# Designing a Minibinder Against 5-Formyltetrahydrofolate Cyclo-ligase

The target was 5-formyltetrahydrofolate cyclo-ligase from *Bacillus coahuilensis*, an enzyme of folate metabolism; the chain used may be a single domain of it. The binder was a minibinder, a small helical protein of 68 residues.

Target sequence: MKHISEVQRSQWNKEMIHLFRDSDIYQQATTIGITISRNNEWNTRSLIPFLWNDGKKVVAPVCLTETKQMEFYRIHSFDQLHNTYLDLVEPNPFVTEKMDSETIDLLIVPGVVFNSEGYRIGFGGGYYDRFLNIHSPVTLSFAYSVQLNEEIPVEPHDQPVQFLITEKGLLSCTKTT

Starting design: GESEEEKEKRREEAITNLEILEEPRDLYIKGFIEEIKIDPGNLERRIRYFLRVLRIFEQMIENVAPYI

Predicted structure:
Amino acid sequence: MKHISEVQRSQWNKEMIHLFRDSDIYQQATTIGITISRNNEWNTRSLIPFLWNDGKKVVAPVCLTETKQMEFYRIHSFDQLHNTYLDLVEPNPFVTEKMDSETIDLLIVPGVVFNSEGYRIGFGGGYYDRFLNIHSPVTLSFAYSVQLNEEIPVEPHDQPVQFLITEKGLLSCTKTT
Amino acid sequence: GESEEEKEKRREEAITNLEILEEPRDLYIKGFIEEIKIDPGNLERRIRYFLRVLRIFEQMIENVAPYI
């Protein structure tokens, strides 16, 4: 059972990474903000080495629980990470450089459920919605098609992502009104 | 009508999709519990939102389960 799921997800992830790396969104980006995935998230750990090999600046967030803000630090290897609260994996600030959040061209936004308009259910805390109320990078999320549901609750301060990539293709979530 | 190969492939995909849904649901539950320990404010509203999210996961899982 588990081997079947791992093989299927690995194949879907390869296709999704290919779609992403071929996109104008990716090719135009210089500094990419991205979370370090946990086991139950879309596997950003498999994507990050491609970003480094393609010459991208990779920055990952540190979550400040008191303010619900995120600060981004540039990483050059997985050795610069450490486990924190709730098993989050974050840059170790003693061995990484803090980057100005305005330098992020493309932000890879995590979520557990998305709708076709780009709204999402996250892991709680509202960190990404708060960040996106202040900063305006290009936003993209990776999700499997089974994670799409139109019935998600949307609140006034929620910020949708602009693009989704699933195993079924690339979706532009923003439509002109 | 469906061949045995087609049934098994559909079943394998359903198992994969079930895992894709259950793992983040379980993490969402764990995260909610830890967040209310740290910041217990607005508990009634936060529980209502939490239950609404769990119902969405249940609906999505119910849509996958018949193919297993």

The site on the target was a mixed surface. One side was the target's N-terminal helix, which offered Ser5, Gln8, Arg9 and Trp12. The middle was greasier, built from strand residues Val112, Val113 and Ile121, with the glycine-rich loop after Ile121 close by. Charged residues, among them Lys68 and Asp87, lay on strands, and loops carrying Asn40, Tyr85, Asn149 and Pro153 completed the site. Two binder helices covered this surface: helix 1 supplied the contacts up to about residue 38, and helix 2 supplied those from about residue 45 onward.

The structures were computed, not measured, and each effect described below was read from the interface score of a structure prediction model. Whether any of these designs binds in reality is unknown.

## Thr16 to Asn with Asn17 to Asp

The first variant changed two neighbors on helix 1, Thr16 to Asn and Asn17 to Asp. Together they were predicted to leave binding about where it was, so the starting design remained the working design. Thr16 had packed against the target's Ser5, Gln8, Arg9 and Trp12. Asn16 kept only Ser5, but added a hydrogen bond to that residue's backbone. Asp17 still touched the target's Val146, as Asn17 had. The new polar contact may have offset the lost packing.

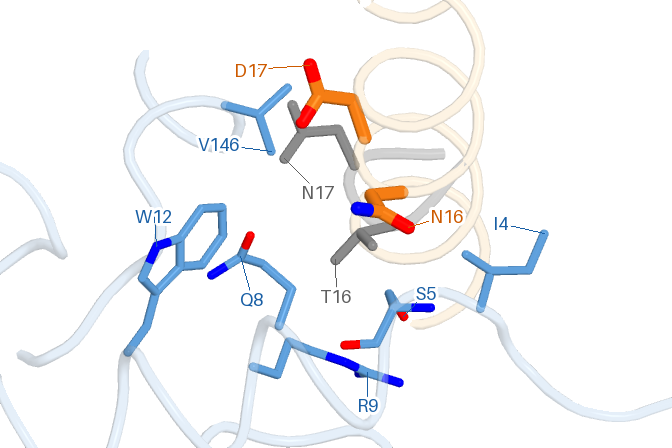
Close-up of Thr16 to Asn and Asn17 to Asp, with the old side chains in gray, the new ones in orange, and the target's Ile4, Ser5, Gln8, Arg9, Trp12 and Val146 in blue. Here and below, any dashes link polar atoms that lie close in one sampled model; a bond that most other predictions lack is treated as absent in the text.

## Glu12 to Lys with Met60 to Phe

This variant paired a mutation near the start of helix 1, Glu12 to Lys, with one on helix 2, Met60 to Phe. It was predicted to diminish binding greatly, and the working design did not change. Glu12 had rested against the target's Ile4, whereas Lys12 made no lasting contact. Met60 had reached the target's Val113, Gln147 and Asn149, and Phe60 kept only Asn149. Elsewhere, the binder's Glu19 lost its salt bridge with the target's Arg9. The two mutations came together, so the damage cannot be assigned to either one.

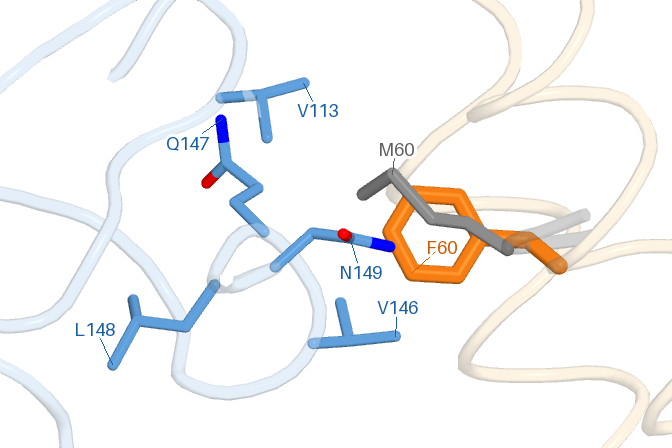
Close-up of Met60 to Phe, with the target's Val113, Val146, Gln147, Leu148 and Asn149.

## Tyr28 to Phe

Tyr28, on helix 1, lost its hydroxyl group in the change to Phe. Binding was predicted to be essentially unaffected, and Tyr28 stayed in the working design. Both side chains packed against the target's Ile121, a hydrophobic strand residue. The aromatic ring was probably what mattered here, with the hydroxyl adding little.

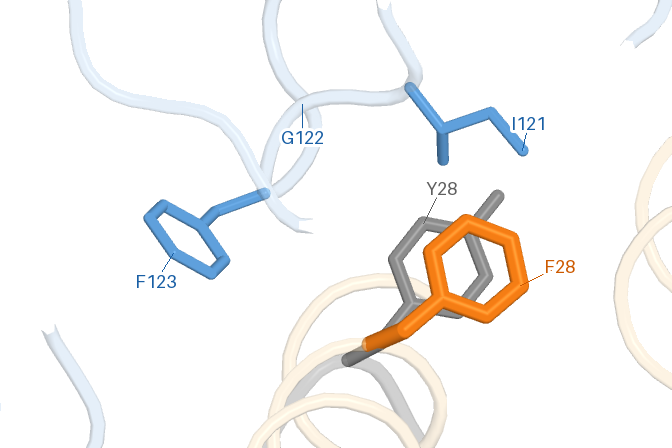
Close-up of Tyr28 to Phe, with the target's Ile121, Gly122 and Phe123.

## Arg45 to Gln

Next came Arg45 to Gln, which removed a positive charge near the start of helix 2. The predicted effect on binding was negligible, and the working design kept Arg45. In the starting model this arginine had only grazed the target's Glu155, and Gln45 made no steady contact at all. A contact that slight probably had little to lose.

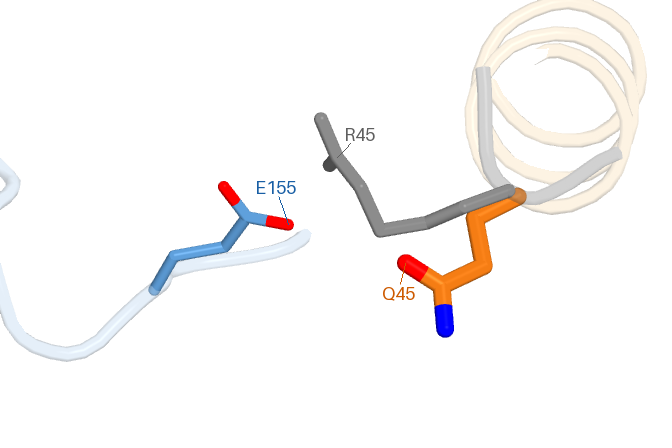
Close-up of Arg45 to Gln, with the target's Glu155.

## Val53 to Leu

On helix 2, Val53 to Leu made a hydrophobic side chain slightly larger. The variant was predicted to bind about as well as the working design, which was left as it was. Val53 had packed against the target's Ile121; Leu53 did the same and also reached Pro153. In the same model, the salt bridge between the binder's Glu35 and the target's Lys68 was missing, as was the contact from the binder's Tyr49 to the target's Glu155. The added packing may have been balanced by those losses.

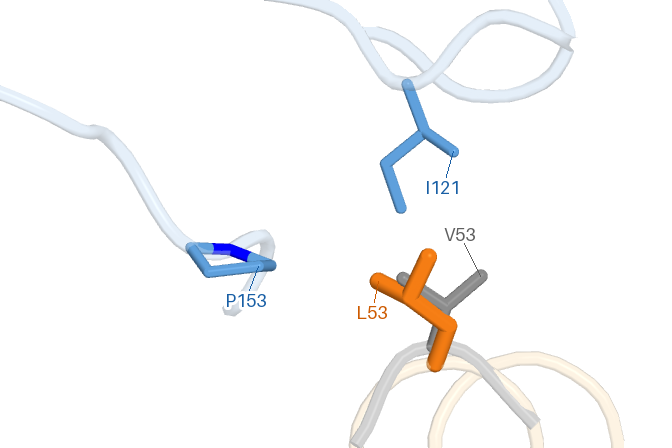
Close-up of Val53 to Leu, with the target's Ile121 and Pro153.

## Glu23 to Thr with Met60 to Phe

Here Glu23 to Thr, on helix 1, was combined with Met60 to Phe, on helix 2. The pair was predicted to diminish binding severely, and neither mutation was carried forward. Glu23 had formed a salt bridge with the target's Arg9, while its backbone hydrogen-bonded to Asn40. Thr23 kept only some packing on Asn40. Phe60 held on to the target's Val113 and Asn149 but lost Gln147, as it had in the earlier variant that carried it. Phe60 was common to both steep losses, which casts suspicion on it, perhaps because its rigid ring fits less well than flexible methionine. It was never tested alone, however, so the doubt remains.

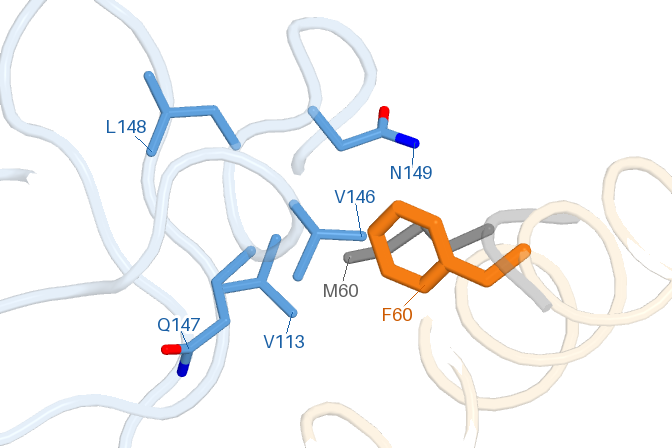
Close-up of Met60 to Phe, with the target's Val113, Val146, Gln147, Leu148 and Asn149.

## Ile56 to Leu

Ile56 to Leu, on helix 2, exchanged one hydrophobic side chain for another of equal size and different branching. Predicted binding hardly moved, and Ile56 was retained. Both residues packed against the target's Asn149 and Ile152, so it is no surprise that the model saw them as near equivalents.

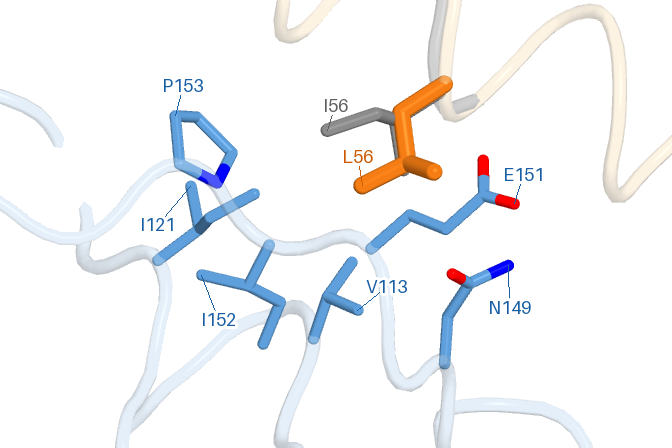
Close-up of Ile56 to Leu, with the target's Val113, Ile121, Asn149, Glu151, Ile152 and Pro153.

## Arg52 to Met

The mutation Arg52 to Met replaced a charged side chain on helix 2 with a neutral, hydrophobic one. It was predicted neither to boost nor to diminish binding noticeably, and the working design stood. Arg52 had packed on the target's Pro153, and Met52 did too. Since proline carries no charge, the arginine's own charge was probably of little use in this contact.

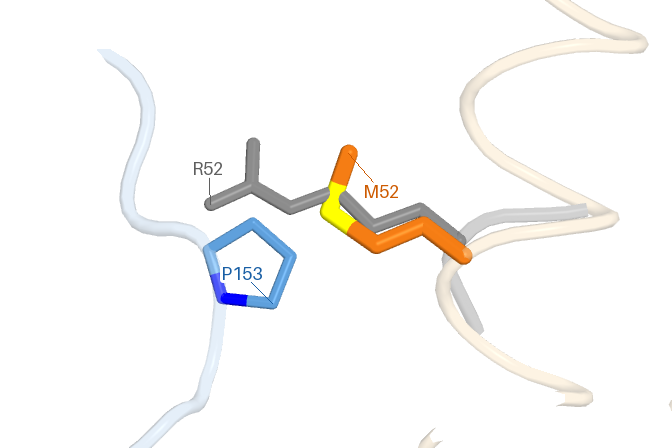
Close-up of Arg52 to Met, with the target's Pro153.

## Ile38 to Glu

Ile38 to Glu placed a negative charge near the far end of helix 1, where a greasy side chain had been. Even so, predicted binding stayed about level, and Ile38 was kept. The isoleucine had packed on the target's Tyr85, and Glu38 made no steady contact. That contact seems to have contributed little in the model.

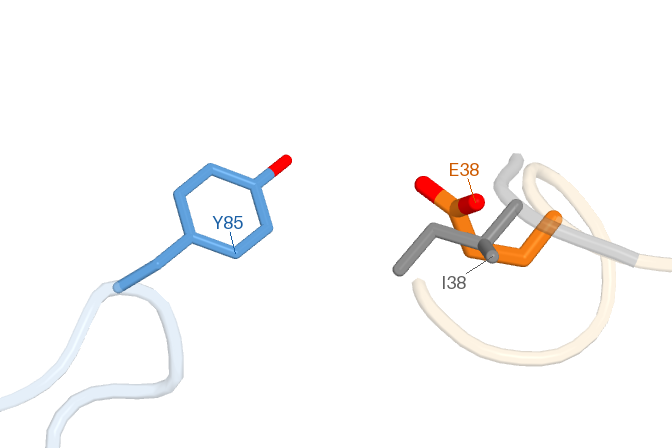
Close-up of Ile38 to Glu, with the target's Tyr85.

## Glu23 to Gly with Ile56 to Leu

This variant joined Glu23 to Gly, on helix 1, with Ile56 to Leu, on helix 2. It was predicted to boost binding, and it became the new working design, with both mutations carried forward. The contacts alone would not have suggested this. Glu23 gave up its salt bridge with the target's Arg9 and its backbone hydrogen bond to Asn40, and Gly23 only skimmed Asn40. Leu56 kept the contacts of Ile56 with Asn149 and Ile152. Because Ile56 to Leu had made no difference by itself, the gain probably depended on Gly23, though that mutation was not tested alone.

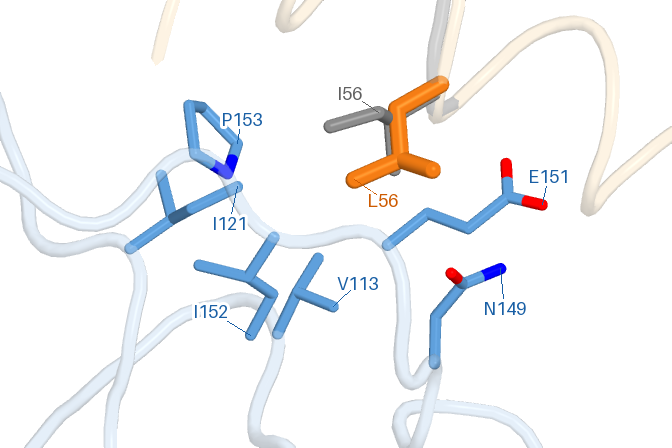
Close-up of Ile56 to Leu, with the target's Val113, Ile121, Asn149, Glu151, Ile152 and Pro153.

## Gly23 to Asp

Starting from the new working design, Gly23 to Asp put an acidic side chain back at position 23. It was predicted to diminish binding, and Gly23 stayed. Asp23 packed on the target's Asn40 more firmly than glycine had, so more contact at this spot did not help. Meanwhile, the binder's Glu19 lost its salt bridge with the target's Arg9, and Leu21 and Glu34 lost packing on Gln147 and Leu86. A second acidic group near Glu19 may have disturbed that pairing.

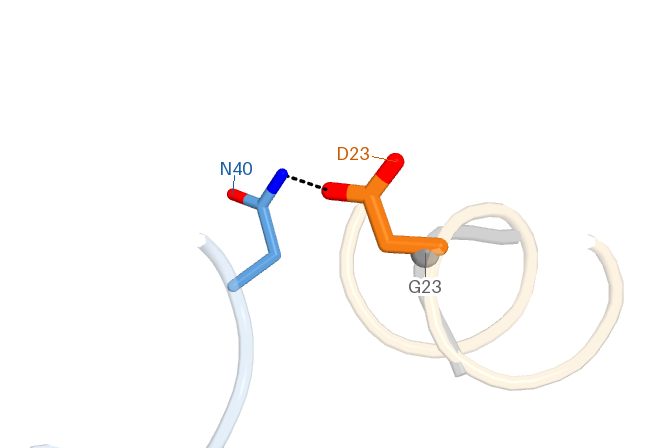
Close-up of Gly23 to Asp, with the target's Asn40.

## Ile20 to Leu with Leu56 to Ile

Two hydrophobic exchanges were made together: Ile20 to Leu on helix 1, and Leu56 back to Ile on helix 2. Predicted binding was about the same, so the working design kept Ile20 and Leu56. Leu20 still packed on the target's Arg9, Trp12, Tyr144 and Val146, missing only Gln147. Ile56 again met Asn149 and Ile152. The similar size and greasiness of the two residue types probably explains the even result.

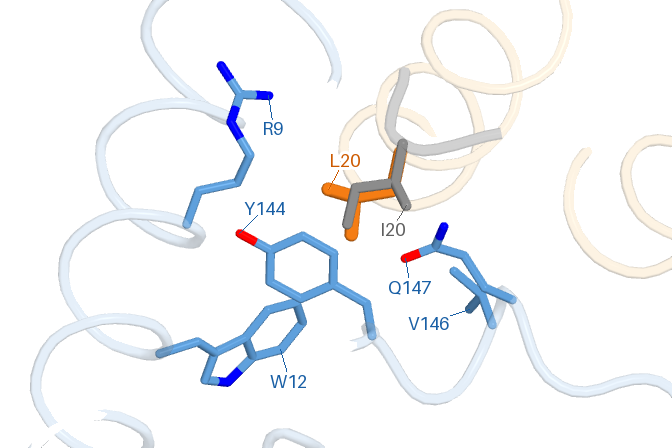
Close-up of Ile20 to Leu, with the target's Arg9, Trp12, Tyr144, Val146 and Gln147.

## Glu35 to Asp with Leu54 to Met

The next variant shortened an acidic side chain on helix 1, Glu35 to Asp, and changed Leu54 to Met on helix 2. The model predicted no real shift in binding, and neither mutation was adopted. Asp35 kept the salt bridge with the target's Lys68 and the packing on Gly124, but lost Gly125. Position 54 had no steady contact with the target before or after. Keeping the negative charge opposite Lys68 may have been enough to hold binding level.

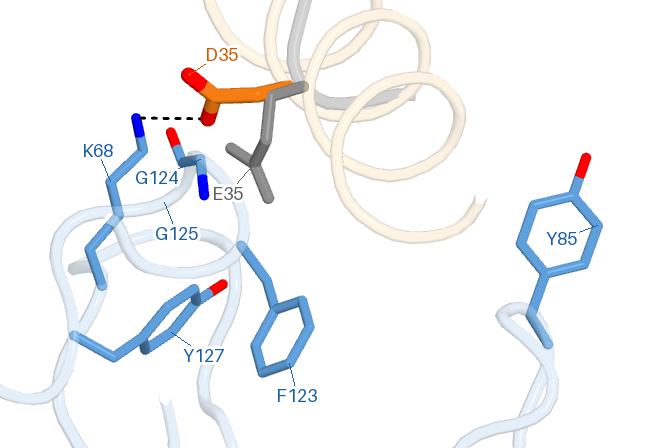
Close-up of Glu35 to Asp, with the target's Lys68, Tyr85, Phe123, Gly124, Gly125 and Tyr127.

## Pro24 to Gly

Pro24 to Gly took the ring away from a residue in the middle of helix 1, next to Gly23. This single mutation was predicted to boost binding, and it entered the working design. Pro24 had packed on the target's Val112, which Gly24 scarcely reached. The binder's Leu27 now packed on Val112 instead, and Tyr49 gained a hydrogen bond to the backbone of Pro153. The smaller glycine may have made room for Leu27 to take over that hydrophobic contact.

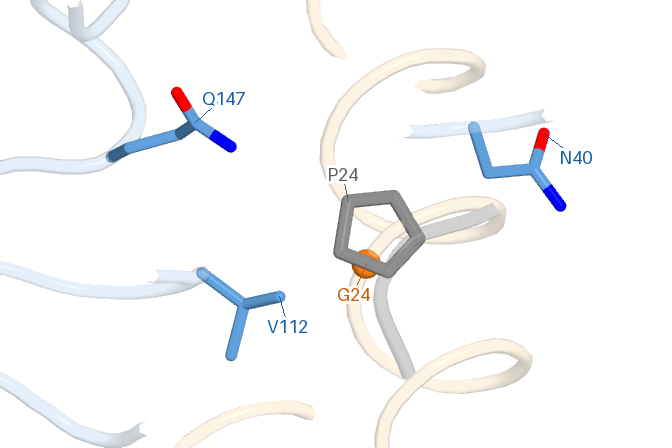
Close-up of Pro24 to Gly, with the target's Asn40, Val112 and Gln147.

## Glu19 to Asp with Glu35 to Gln

Both mutations in this variant altered acidic residues of helix 1: Glu19 to Asp kept the charge, and Glu35 to Gln removed it. Together they were predicted to leave binding nearly unchanged, and the working design held. Asp19 preserved the hydrogen bond to the target's Ser5 and added a salt bridge with Arg9. Gln35 lost the salt bridge with Lys68 but still packed on Gly124 and Gly125. One salt bridge may have made up for the other.

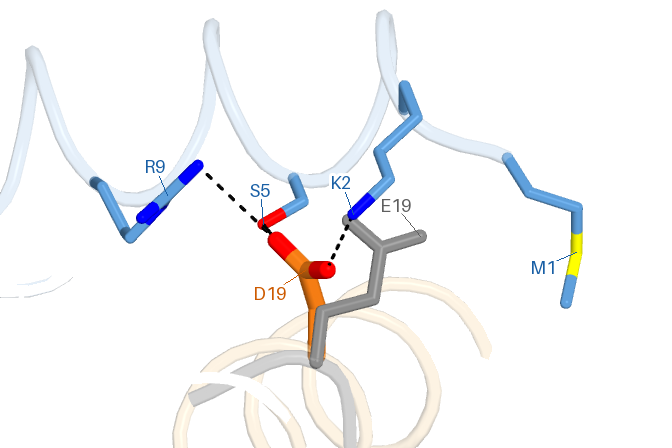
Close-up of Glu19 to Asp, with the target's Met1, Lys2, Ser5 and Arg9.

## Thr16 to Val

Thr16 to Val swapped a hydroxyl for a methyl group on the side of helix 1 facing the target's N-terminal helix. Predicted binding was much the same, and Thr16 remained. Val16 kept the packing on the target's Ser5, Gln8 and Trp12 and added Arg9, while the binder's Glu19 no longer packed on Ser5. The two side chains are close in size, which may be why the exchange was neutral.

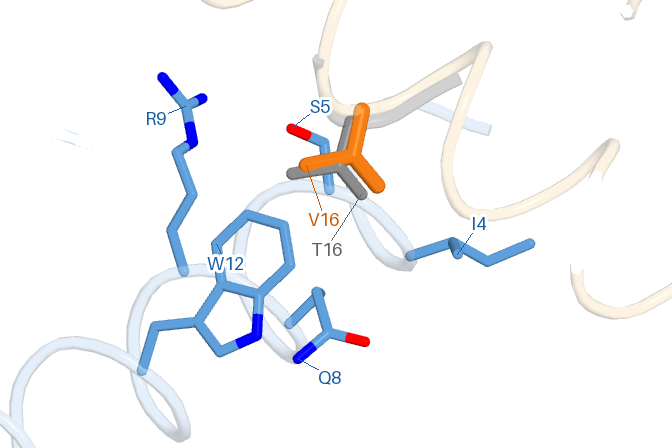
Close-up of Thr16 to Val, with the target's Ile4, Ser5, Gln8, Arg9 and Trp12.

## Leu21 to Arg

Leu21 to Arg put a long, charged side chain on helix 1 in place of a hydrophobic one. It was predicted to diminish binding, and Leu21 was kept. Leu21 had packed on the target's Val146. Arg21 still did, and even gained a hydrogen bond to that residue's backbone. The cost may have come from setting a charge against a hydrophobic neighbor.

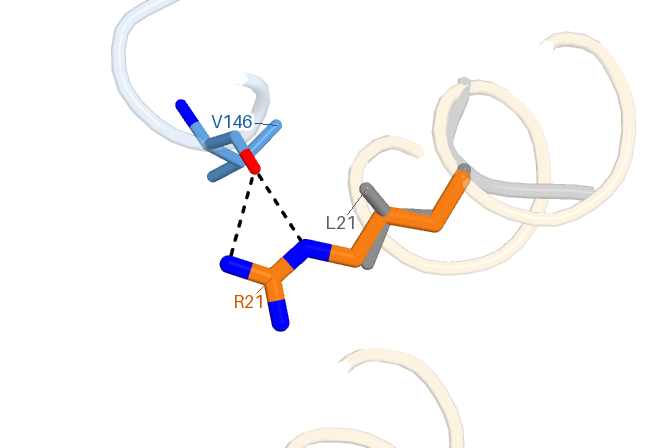
Close-up of Leu21 to Arg, with the target's Val146.

## The Best Design

The best design was therefore the start with Glu23 to Gly, Pro24 to Gly and Ile56 to Leu. Its predicted binding was far better than that of the starting design, and its interface was modelled with confidence.

Best design: GESEEEKEKRREEAITNLEILEGGRDLYIKGFIEEIKIDPGNLERRIRYFLRVLRLFEQMIENVAPYI

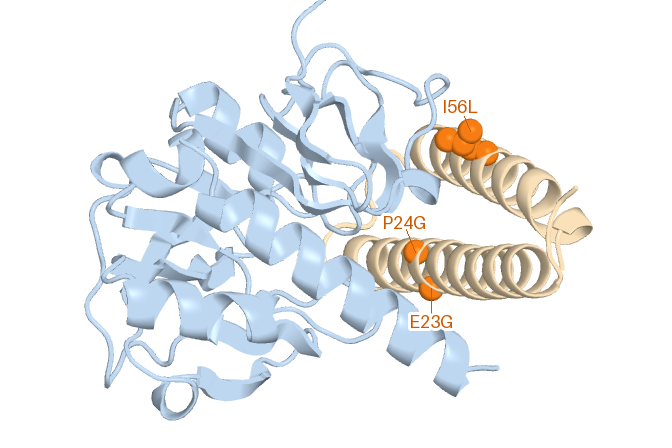
The whole final complex, with the target in pale blue, the binder in pale orange, and the side chains that differ from the start as orange spheres.

## What This Target Wants From a Binder

The predictions favored a hydrophobic core with charged residues around it. On helix 1, Ile20 covered the target's Arg9, Trp12 and Val146, and leucine served about as well there. Leu21 belonged against Val146, where arginine was predicted to be worse. Position 28 called for an aromatic ring against Ile121, with or without a hydroxyl. In the best model, Leu27 and Phe57 also packed on Val112, though neither was ever varied.

Helix 2 needed medium-sized hydrophobic residues at positions 53 and 56, where valine or leucine and isoleucine or leucine, respectively, were nearly interchangeable. Met60 is best left alone: both variants with phenylalanine there were predicted to be far worse, although each carried a second mutation.

The clearest lesson concerned positions 23 and 24, where small residues were favored. Gly24 improved on proline by itself. Gly23 arrived with a neutral partner, and aspartate in its place was predicted to be worse. Filling this stretch with side chains for the sake of extra contacts is the thing to avoid.

Polar and charged contacts were more forgiving. Position 19 accepted either acid near Ser5 and Arg9, and position 35 tolerated glutamate, aspartate or glutamine near Lys68, although the replacements were tested only alongside other mutations. Positions 16, 38, 45 and 52 accepted quite different side chains, so they offer room for changes made for other reasons. Across the series, the number of contacts was a poor guide to predicted binding; what each contact was made of, and what it displaced, deserved more attention.